The target is AbgR, a helix-turn-helix transcriptional regulator from Gammaproteobacteria, or a portion of that protein.

Target sequence: MREINLDQLRTLITIADTGSFNEAARQLHLAPPTVSLHISELEGRVGAKLLSRTRGKVRPTAIGENMVAHARRLLADVAFALDDISRQAQGLTGQVRLGASTGAIAYLLPRALEKLAQSHPHIDVHITILTSQQTP

The binder is a 70-residue miniprotein with this starting sequence: SPAVFFAITEKKHLERLRRPLRRTVRRAGPRLSDADVEEVVDAILEFLRENAPDGEPFTVVVEINVDEHQ

Co-folded model of the target and the binder:
Amino acid sequence: MREINLDQLRTLITIADTGSFNEAARQLHLAPPTVSLHISELEGRVGAKLLSRTRGKVRPTAIGENMVAHARRLLADVAFALDDISRQAQGLTGQVRLGASTGAIAYLLPRALEKLAQSHPHIDVHITILTSQQTP
Amino acid sequence: SPAVFFAITEKKHLERLRRPLRRTVRRAGPRLSDADVEEVVDAILEFLRENAPDGEPFTVVVEINVDEHQ
């Protein structure tokens, strides 16, 4: 039995975002049968349908909404971990910052954290808020 | 300390982060008092309440470093 992999999670998210298997296949540069296989394997592993196909639109099921939320978090965690390791290998430190072509932006020394820095100067807190980005 | 990711479906659920944030702060600063840990957690949650978007899911990435001079 094959393990769940990150490509399957990415495929699920892309279908949820586009509403279309064919559009997801185009964006991911995958053959349509490969996209279908990713979903069938993921659904088989979970034991539930994650997507509903009605009238030319694809939407997550209730369970699928939950799985999409988990998949987004897992993929972000992997990306952050790899970037963190890459920076350490280059002698850098810091946290992942996602650029925004159209979306929300992480921040710099906010007031709440400034008060914390004054009362606890030995504690450094970095917070980044990541939202869904519009795809180009 | 490594960064930690939290996926949040709605801003009104931010208080659910208190326990995992407490764990994250304790890991970063094992010698911090319970009061200091809660103060850090409260500051993080206050920031998120003020700055996180309404009406859409988001992910919070938190990295905490404590100078271990003490």

The site centres on the target segment from His122 to Leu130, which pairs through backbone hydrogen bonds with the binder's second strand. Alongside it, the binder's second helix lies against target Ala112, Leu116 and His120, while its first strand reaches target Ala76 and Phe80. All structures and binding effects described here are computed, and only experiment could confirm them. Each design is built from and compared with the working design, the best so far, which changes only when a design improves on it.

## Design 1: T59L and Q70T

Binder Thr59 pairs its backbone with target Leu130, and binder Gln70 grazes target His122. T59L with Q70T probably makes no difference to binding. Binder Leu59 keeps the pairing and adds contact with target Thr135, while binder Thr70 has no stable partner. Backbone pairing needs no particular side chain, which may explain the tolerance.

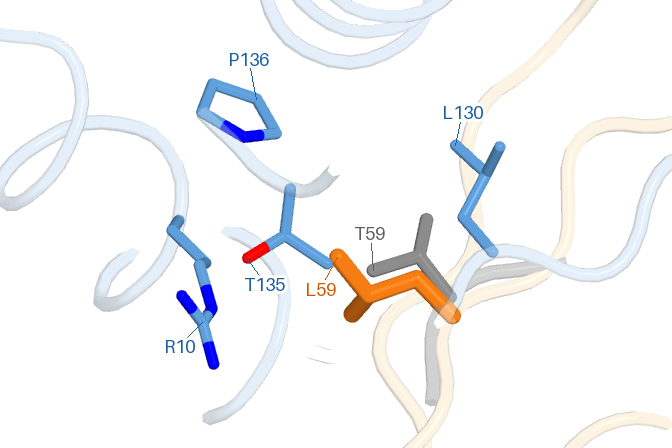
T59L near target Leu130, Thr135 and Pro136, with the old side chain gray, the new one orange and target residues blue. These views use one predicted model apiece and draw its polar contacts as dashes; the text follows the consensus of the predictions, so the two can differ.

## Design 2: F6H and E63F

Binder Phe6 has no lasting target contact, and binder Glu63 pairs with the backbone of target His126. Following F6H and E63F, the target is predicted to be bound as well as before. Binder His6 stays unengaged, while binder Phe63 keeps the pairing and rests against target His126. The pose shifts, with binder Val62 reaching target Ile127 and binder Phe5 leaving target Ala76, so gains and losses may cancel.

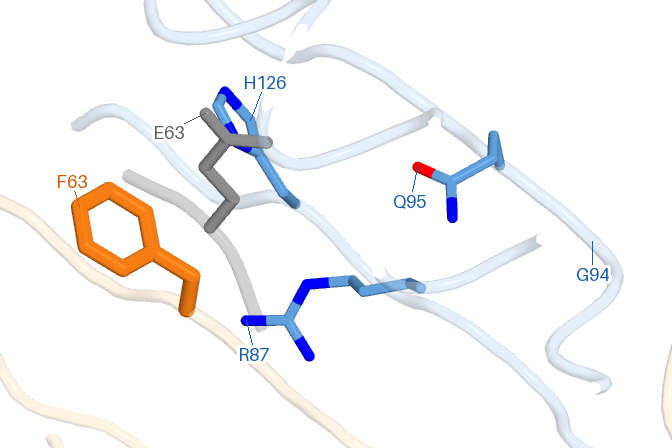
E63F with target Arg87, Gln95 and His126.

## Design 3: T59H and V66G

This design replaces binder Thr59, the partner of target Leu130, and binder Val66, which sits against target Ile123. For the T59H/V66G variant, computed affinity stays level. Binder His59 keeps the pairing and reaches target Thr135 and Pro136, whereas binder Gly66 gives up target Ile123. New contacts from the first strand to target Ile13, Arg72 and Arg73 may compensate.

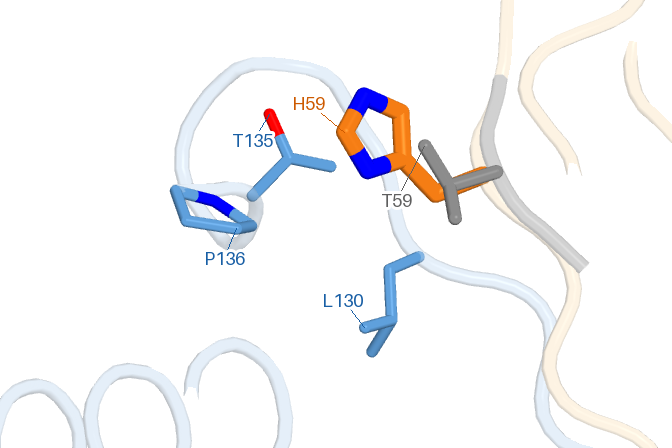
T59H with target Leu130, Thr135 and Pro136.

## Design 4: E39D

Binder Glu39, in the second helix, hydrogen-bonds to target Ser119 and His120. E39D probably leaves binding unchanged. The shorter aspartate only brushes target Leu116 and His120, suggesting that those hydrogen bonds contribute little.

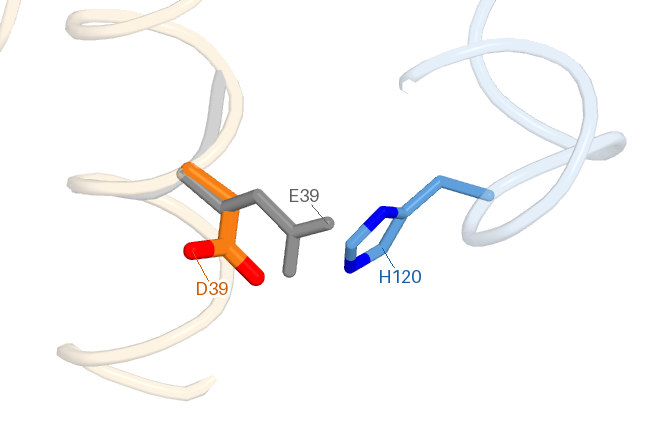
E39D beside target His120.

## Design 5: F5H and D36E

Binder Phe5 lies against target Ala76, and binder Asp36 against target His120. After F5H and D36E, the target is expected to be held about as firmly as by the working design. Binder Glu36 retains its contact, but the more polar binder His5 has none that persists. The phenylalanine therefore seems to be a weak anchor in this pose.

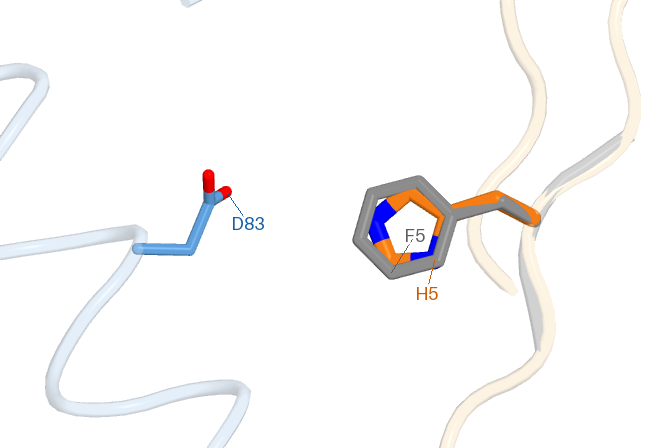
F5H near target Asp83.

## Design 6: E46D and P53V

Binder Glu46 touches target Ala112, and binder Pro53, in a loop, touches target Thr131. With E46D and P53V, predicted affinity holds steady. The first contact fades and the second disappears, while binder Arg19 and Arg23 form salt bridges with target Glu65, possibly offsetting the losses.

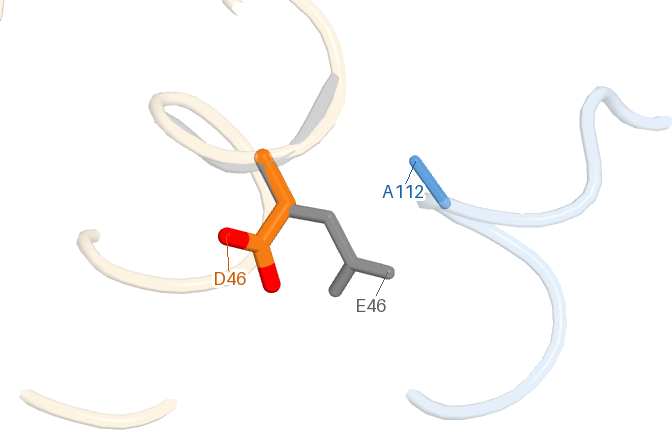
E46D beside target Ala112.

## Design 7: A7R and F47Y

Binder Ala7 makes no consistent contact, whereas binder Phe47 nestles among target Pro110, Ile127 and Ile129. A7R with F47Y probably has no net effect on binding. Binder Arg7 skims target Thr135, and binder Tyr47 contacts target Val96, Pro110, Leu113 and Ile127. This nonpolar patch appears to accept either aromatic ring.

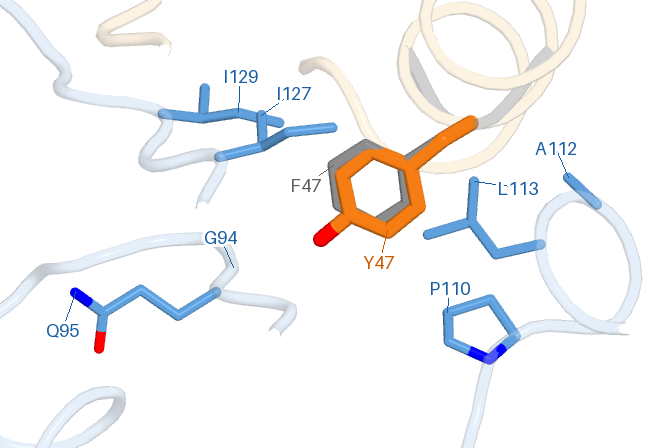
F47Y with target Pro110, Leu113, Ile127 and Ile129.

## Design 8: F5L

Binder Phe5, resting on target Ala76, is now replaced alone. Following F5L, the target is predicted to be bound better than by the working design. Binder Leu5 fits against target Leu75 and Ala76, and its backbone hydrogen-bonds to target Arg72. Binder Arg23 also gains a salt bridge with target Glu65. A smaller side chain that is still nonpolar, unlike histidine, may let the strand settle against this helix. F5L enters the working design.

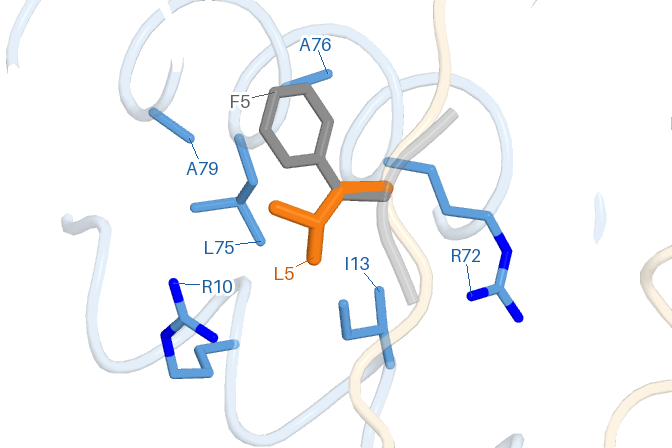
F5L with target Arg72, Leu75 and Ala76.

## Design 9: A3W and T9H

Binder Ala3 lightly touches target Arg72, Arg73, Ala76 and Phe80, and binder Thr9 grazes target Gln27. For the A3W/T9H variant, computed affinity falls. Binder Trp3 presses on target Arg73 and Ala76, and binder His9 on target Gln27, but binder Phe6 loses target Arg72 and the salt bridge to target Glu65 breaks. The added bulk may displace the strand, though neither replacement can be singled out.

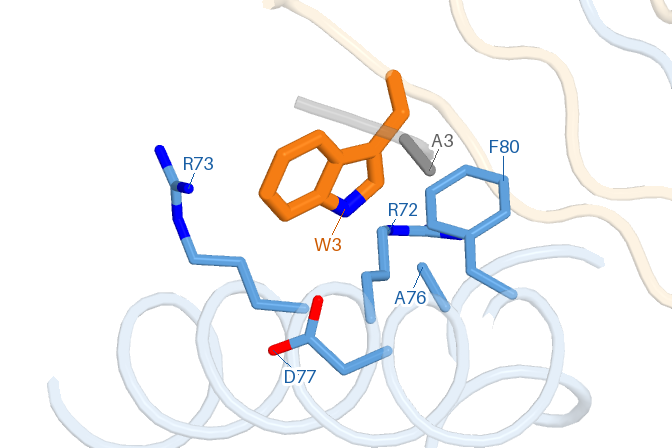
A3W with target Arg73, Ala76 and Phe80.

## Design 10: F58L and V61I

Binder Phe58 covers target Ile129, while binder Val61 touches target Ala76 and Phe80 and pairs with target Thr128. F58L with V61I probably leaves binding as it is. Both new residues preserve these contacts, suggesting that nonpolar character matters more here than exact shape.

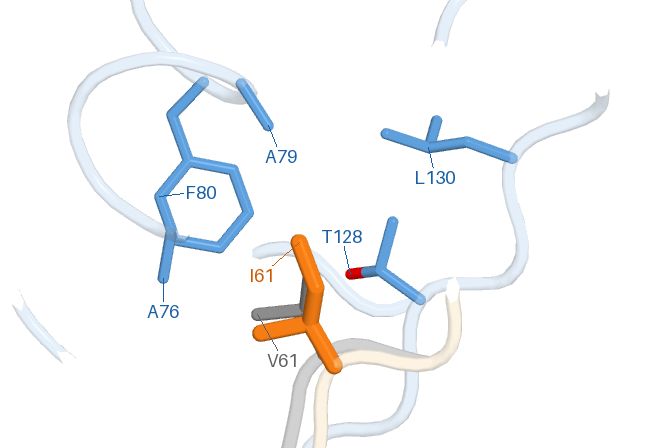
V61I with target Ala76, Phe80 and Thr128.

## Design 11: F6Y and T59V

Binder Phe6 now leans on target Arg72, and binder Thr59 still pairs with target Leu130. After F6Y and T59V, the target is expected to be bound equally well. Binder Tyr6 extends to target Ile13, Leu75 and Ala76, and binder Val59 keeps the pairing and adds target Thr135. The contacts do not explain why this wider packing brings no predicted gain.

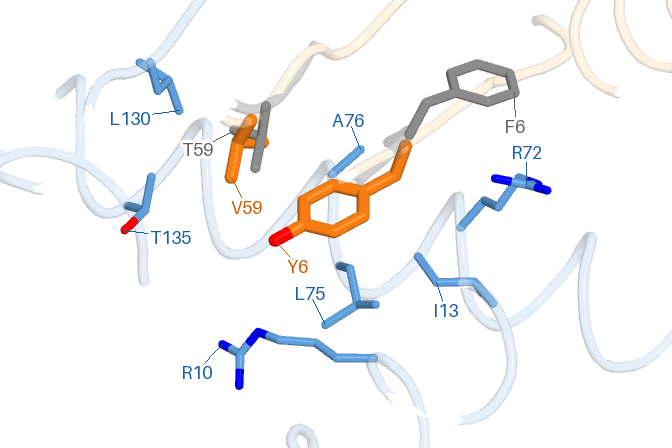
F6Y and T59V with target Ile13, Arg72, Leu75, Leu130 and Thr135.

## Design 12: T9I and V60P

Binder Thr9 has only glancing contact with target Gln27, as does binder Val60 with target Ile127 and Thr128. For the T9I/V60P variant, predicted affinity rises. The new side chains themselves make little contact, but binder Ile8 now meets target Leu28, and binder Glu10 forms a salt bridge with target Arg26, despite nearing the like-charged target Glu23. The benefit may be indirect, with isoleucine favoring an extended strand or proline restricting the backbone. Their contributions cannot be separated, and both join the working design.

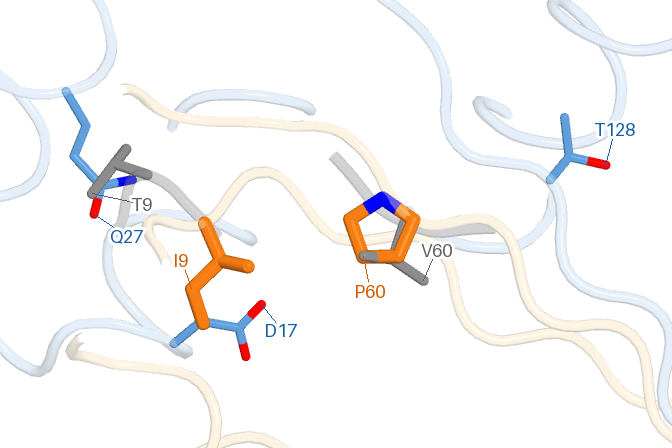
T9I and V60P with target Asp17, Gln27 and Thr128.

## Design 13: F6M and P57A

Binder Phe6 now sits among target Ile13, Arg72, Leu75, Ala76 and Pro136, and binder Pro57 rests on target Gln27. F6M with P57A probably impairs binding severely. Binder Met6 loses packing with target Ile13, Arg72 and Ala76, and binder Ala57 scarcely reaches target Gln27. The salt bridge from binder Lys12 to target Glu23 also goes. Flexible methionine may fill this pocket less well than a ring, although losing the rigid proline could matter as much.

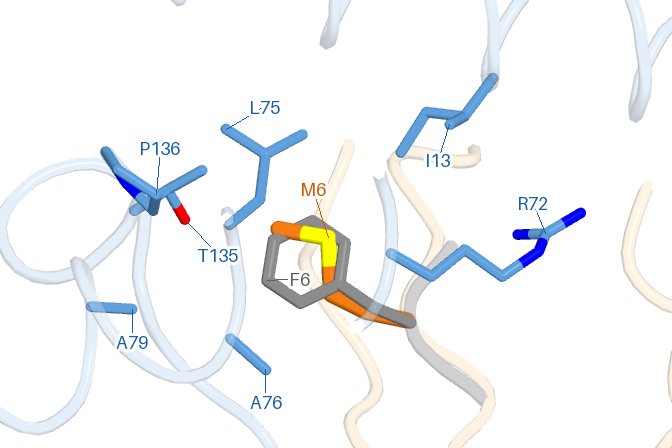
F6M with target Ile13, Arg72, Leu75, Ala76 and Pro136.

## Design 14: L5F and A43I

Binder Leu5 now contacts target Arg72, and binder Ala43 faces target Ala112 and Leu116. Following L5F and A43I, the target is predicted to be bound more tightly. The restored binder Phe5 stays on target Arg72, and binder Ile43 lies against target Leu116. Binder Ile9, Phe47 and Leu48 gain target Asp17, Leu109 and Ile129, respectively, though binder Val40 loses target Leu116. Isoleucine may fill the space between the helices better, but its effect is not isolated. Leucine's earlier advantage seems to depend on the surrounding sequence and pose. Both replacements are carried forward.

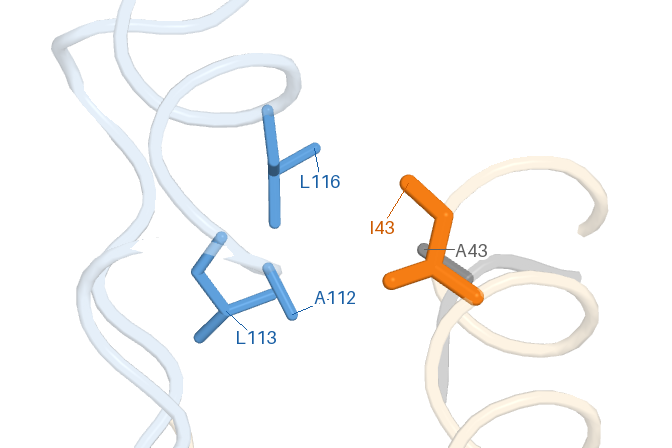
A43I with target Ala112, Leu113 and Leu116.

## Design 15: A7Q

Binder Ala7 now lies just within reach of target Ile13, Asp17 and Arg72. For the A7Q variant, computed affinity falls sharply. Binder Gln7 meets target Asp17, but binder Phe5, Phe6 and Ile8 lose target Arg72, Pro136 and Arg10, respectively. The longer side chain probably pries the strand away. Arginine may have been tolerated earlier because position 7 then lay clear of this surface.

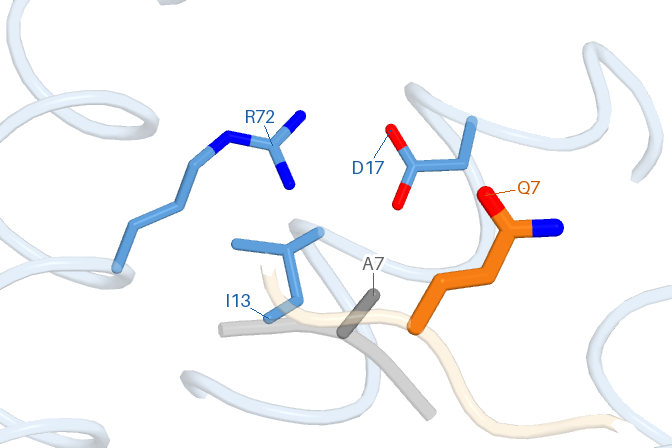
A7Q with target Ile13, Asp17 and Arg72.

## Design 16: I9V and V62L

Binder Ile9 sits against target Asp17, and binder Val62 against target Ile127. I9V with V62L probably weakens binding. Binder Leu62 keeps its contact, but binder Val9 loses target Asp17, and binder Glu10 and His13 disengage from target Gln27 and Glu23. The shorter valine may support this region less well, although the leucine could also contribute.

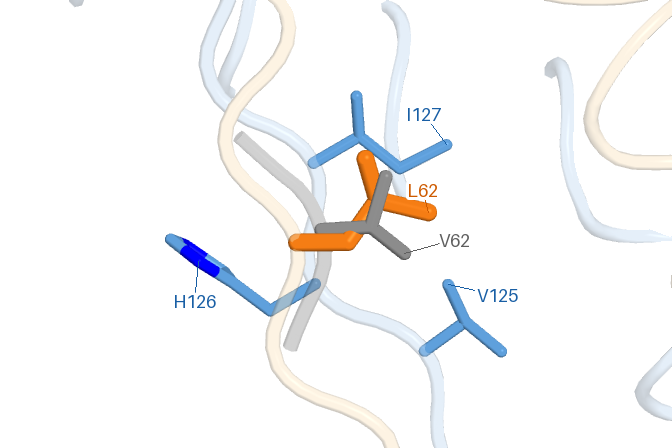
V62L with target Val125, His126 and Ile127.

## Design 17: I8T and L17F

Binder Ile8 lies among target Arg10, Leu28 and Thr135, its backbone hydrogen-bonded to target Gln27, while binder Leu17 touches target Asp17. After I8T and L17F, the target is predicted to be bound far less well. Binder Phe17 retains its contact, but binder Thr8 only skims target Gln27 and Thr135, and binder Ile9 and Glu10 also lose contacts. Exchanging a hydrophobic anchor for a smaller, polar residue is the likelier cause, though it is not tested alone.

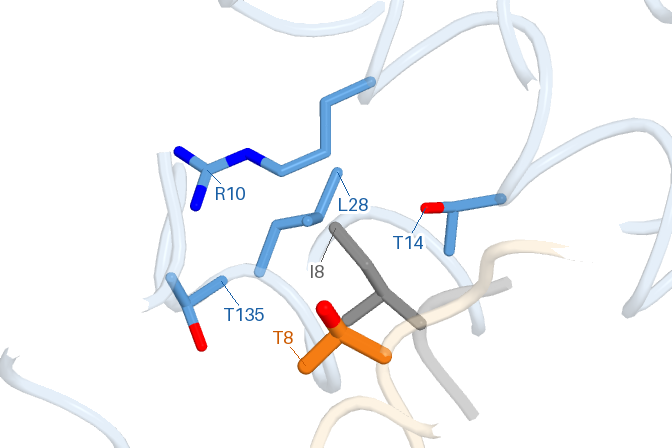
I8T with target Arg10, Thr14, Leu28 and Thr135.

## What the target favors

Design 14 is the best overall and is predicted to bind far better than the starting design, with a confidently modelled interface. Because position 5 returns to phenylalanine, it differs only by T9I, A43I and V60P.

Final sequence: SPAVFFAIIEKKHLERLRRPLRRTVRRAGPRLSDADVEEVVDIILEFLRENAPDGEPFTPVVEINVDEHQ

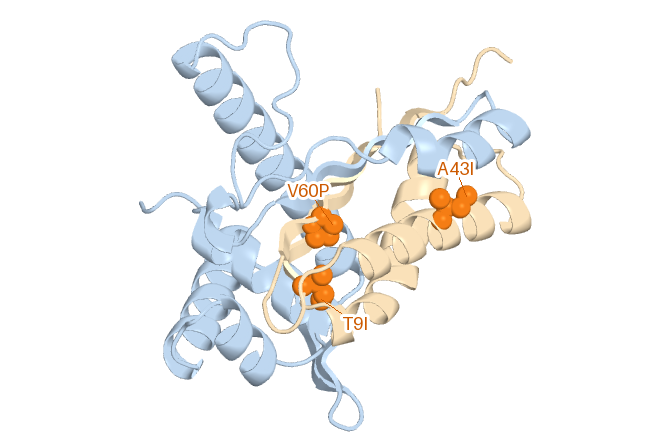
The final complex, with the target pale blue, the binder pale orange and the side chains that differ from the start as orange spheres.

The predictions favor a binder whose second strand pairs with the target backbone through positions 59, 61, 63, 65 and 67, with nonpolar side chains at 58, 61, 62 and 64. Positions 59 and 63 accept varied side chains. In the second helix, they favor hydrophobic residues: binder Ile43 against target Leu116, and Ile44, an aromatic residue at 47 and Leu48 over target Val125, Ile127 and Ile129. The polar contacts of binder positions 39 and 46 appear dispensable.

The first strand appears most sensitive once seated. There the predictions favor leucine or phenylalanine at binder position 5, an aromatic ring at 6 beside target Ile13 and Leu75, a small residue at 7, and isoleucine at 8 and 9, the latter gained together with Pro60. Binder Glu10 and Arg23 supply salt bridges to target Arg26 and Glu65. The clearest thing to avoid is a longer side chain such as glutamine at position 7. On evidence from paired replacements only, the predictions also disfavor added bulk at 3, smaller or polar residues at 8 and 9, and loss of the rings at 6 and 57.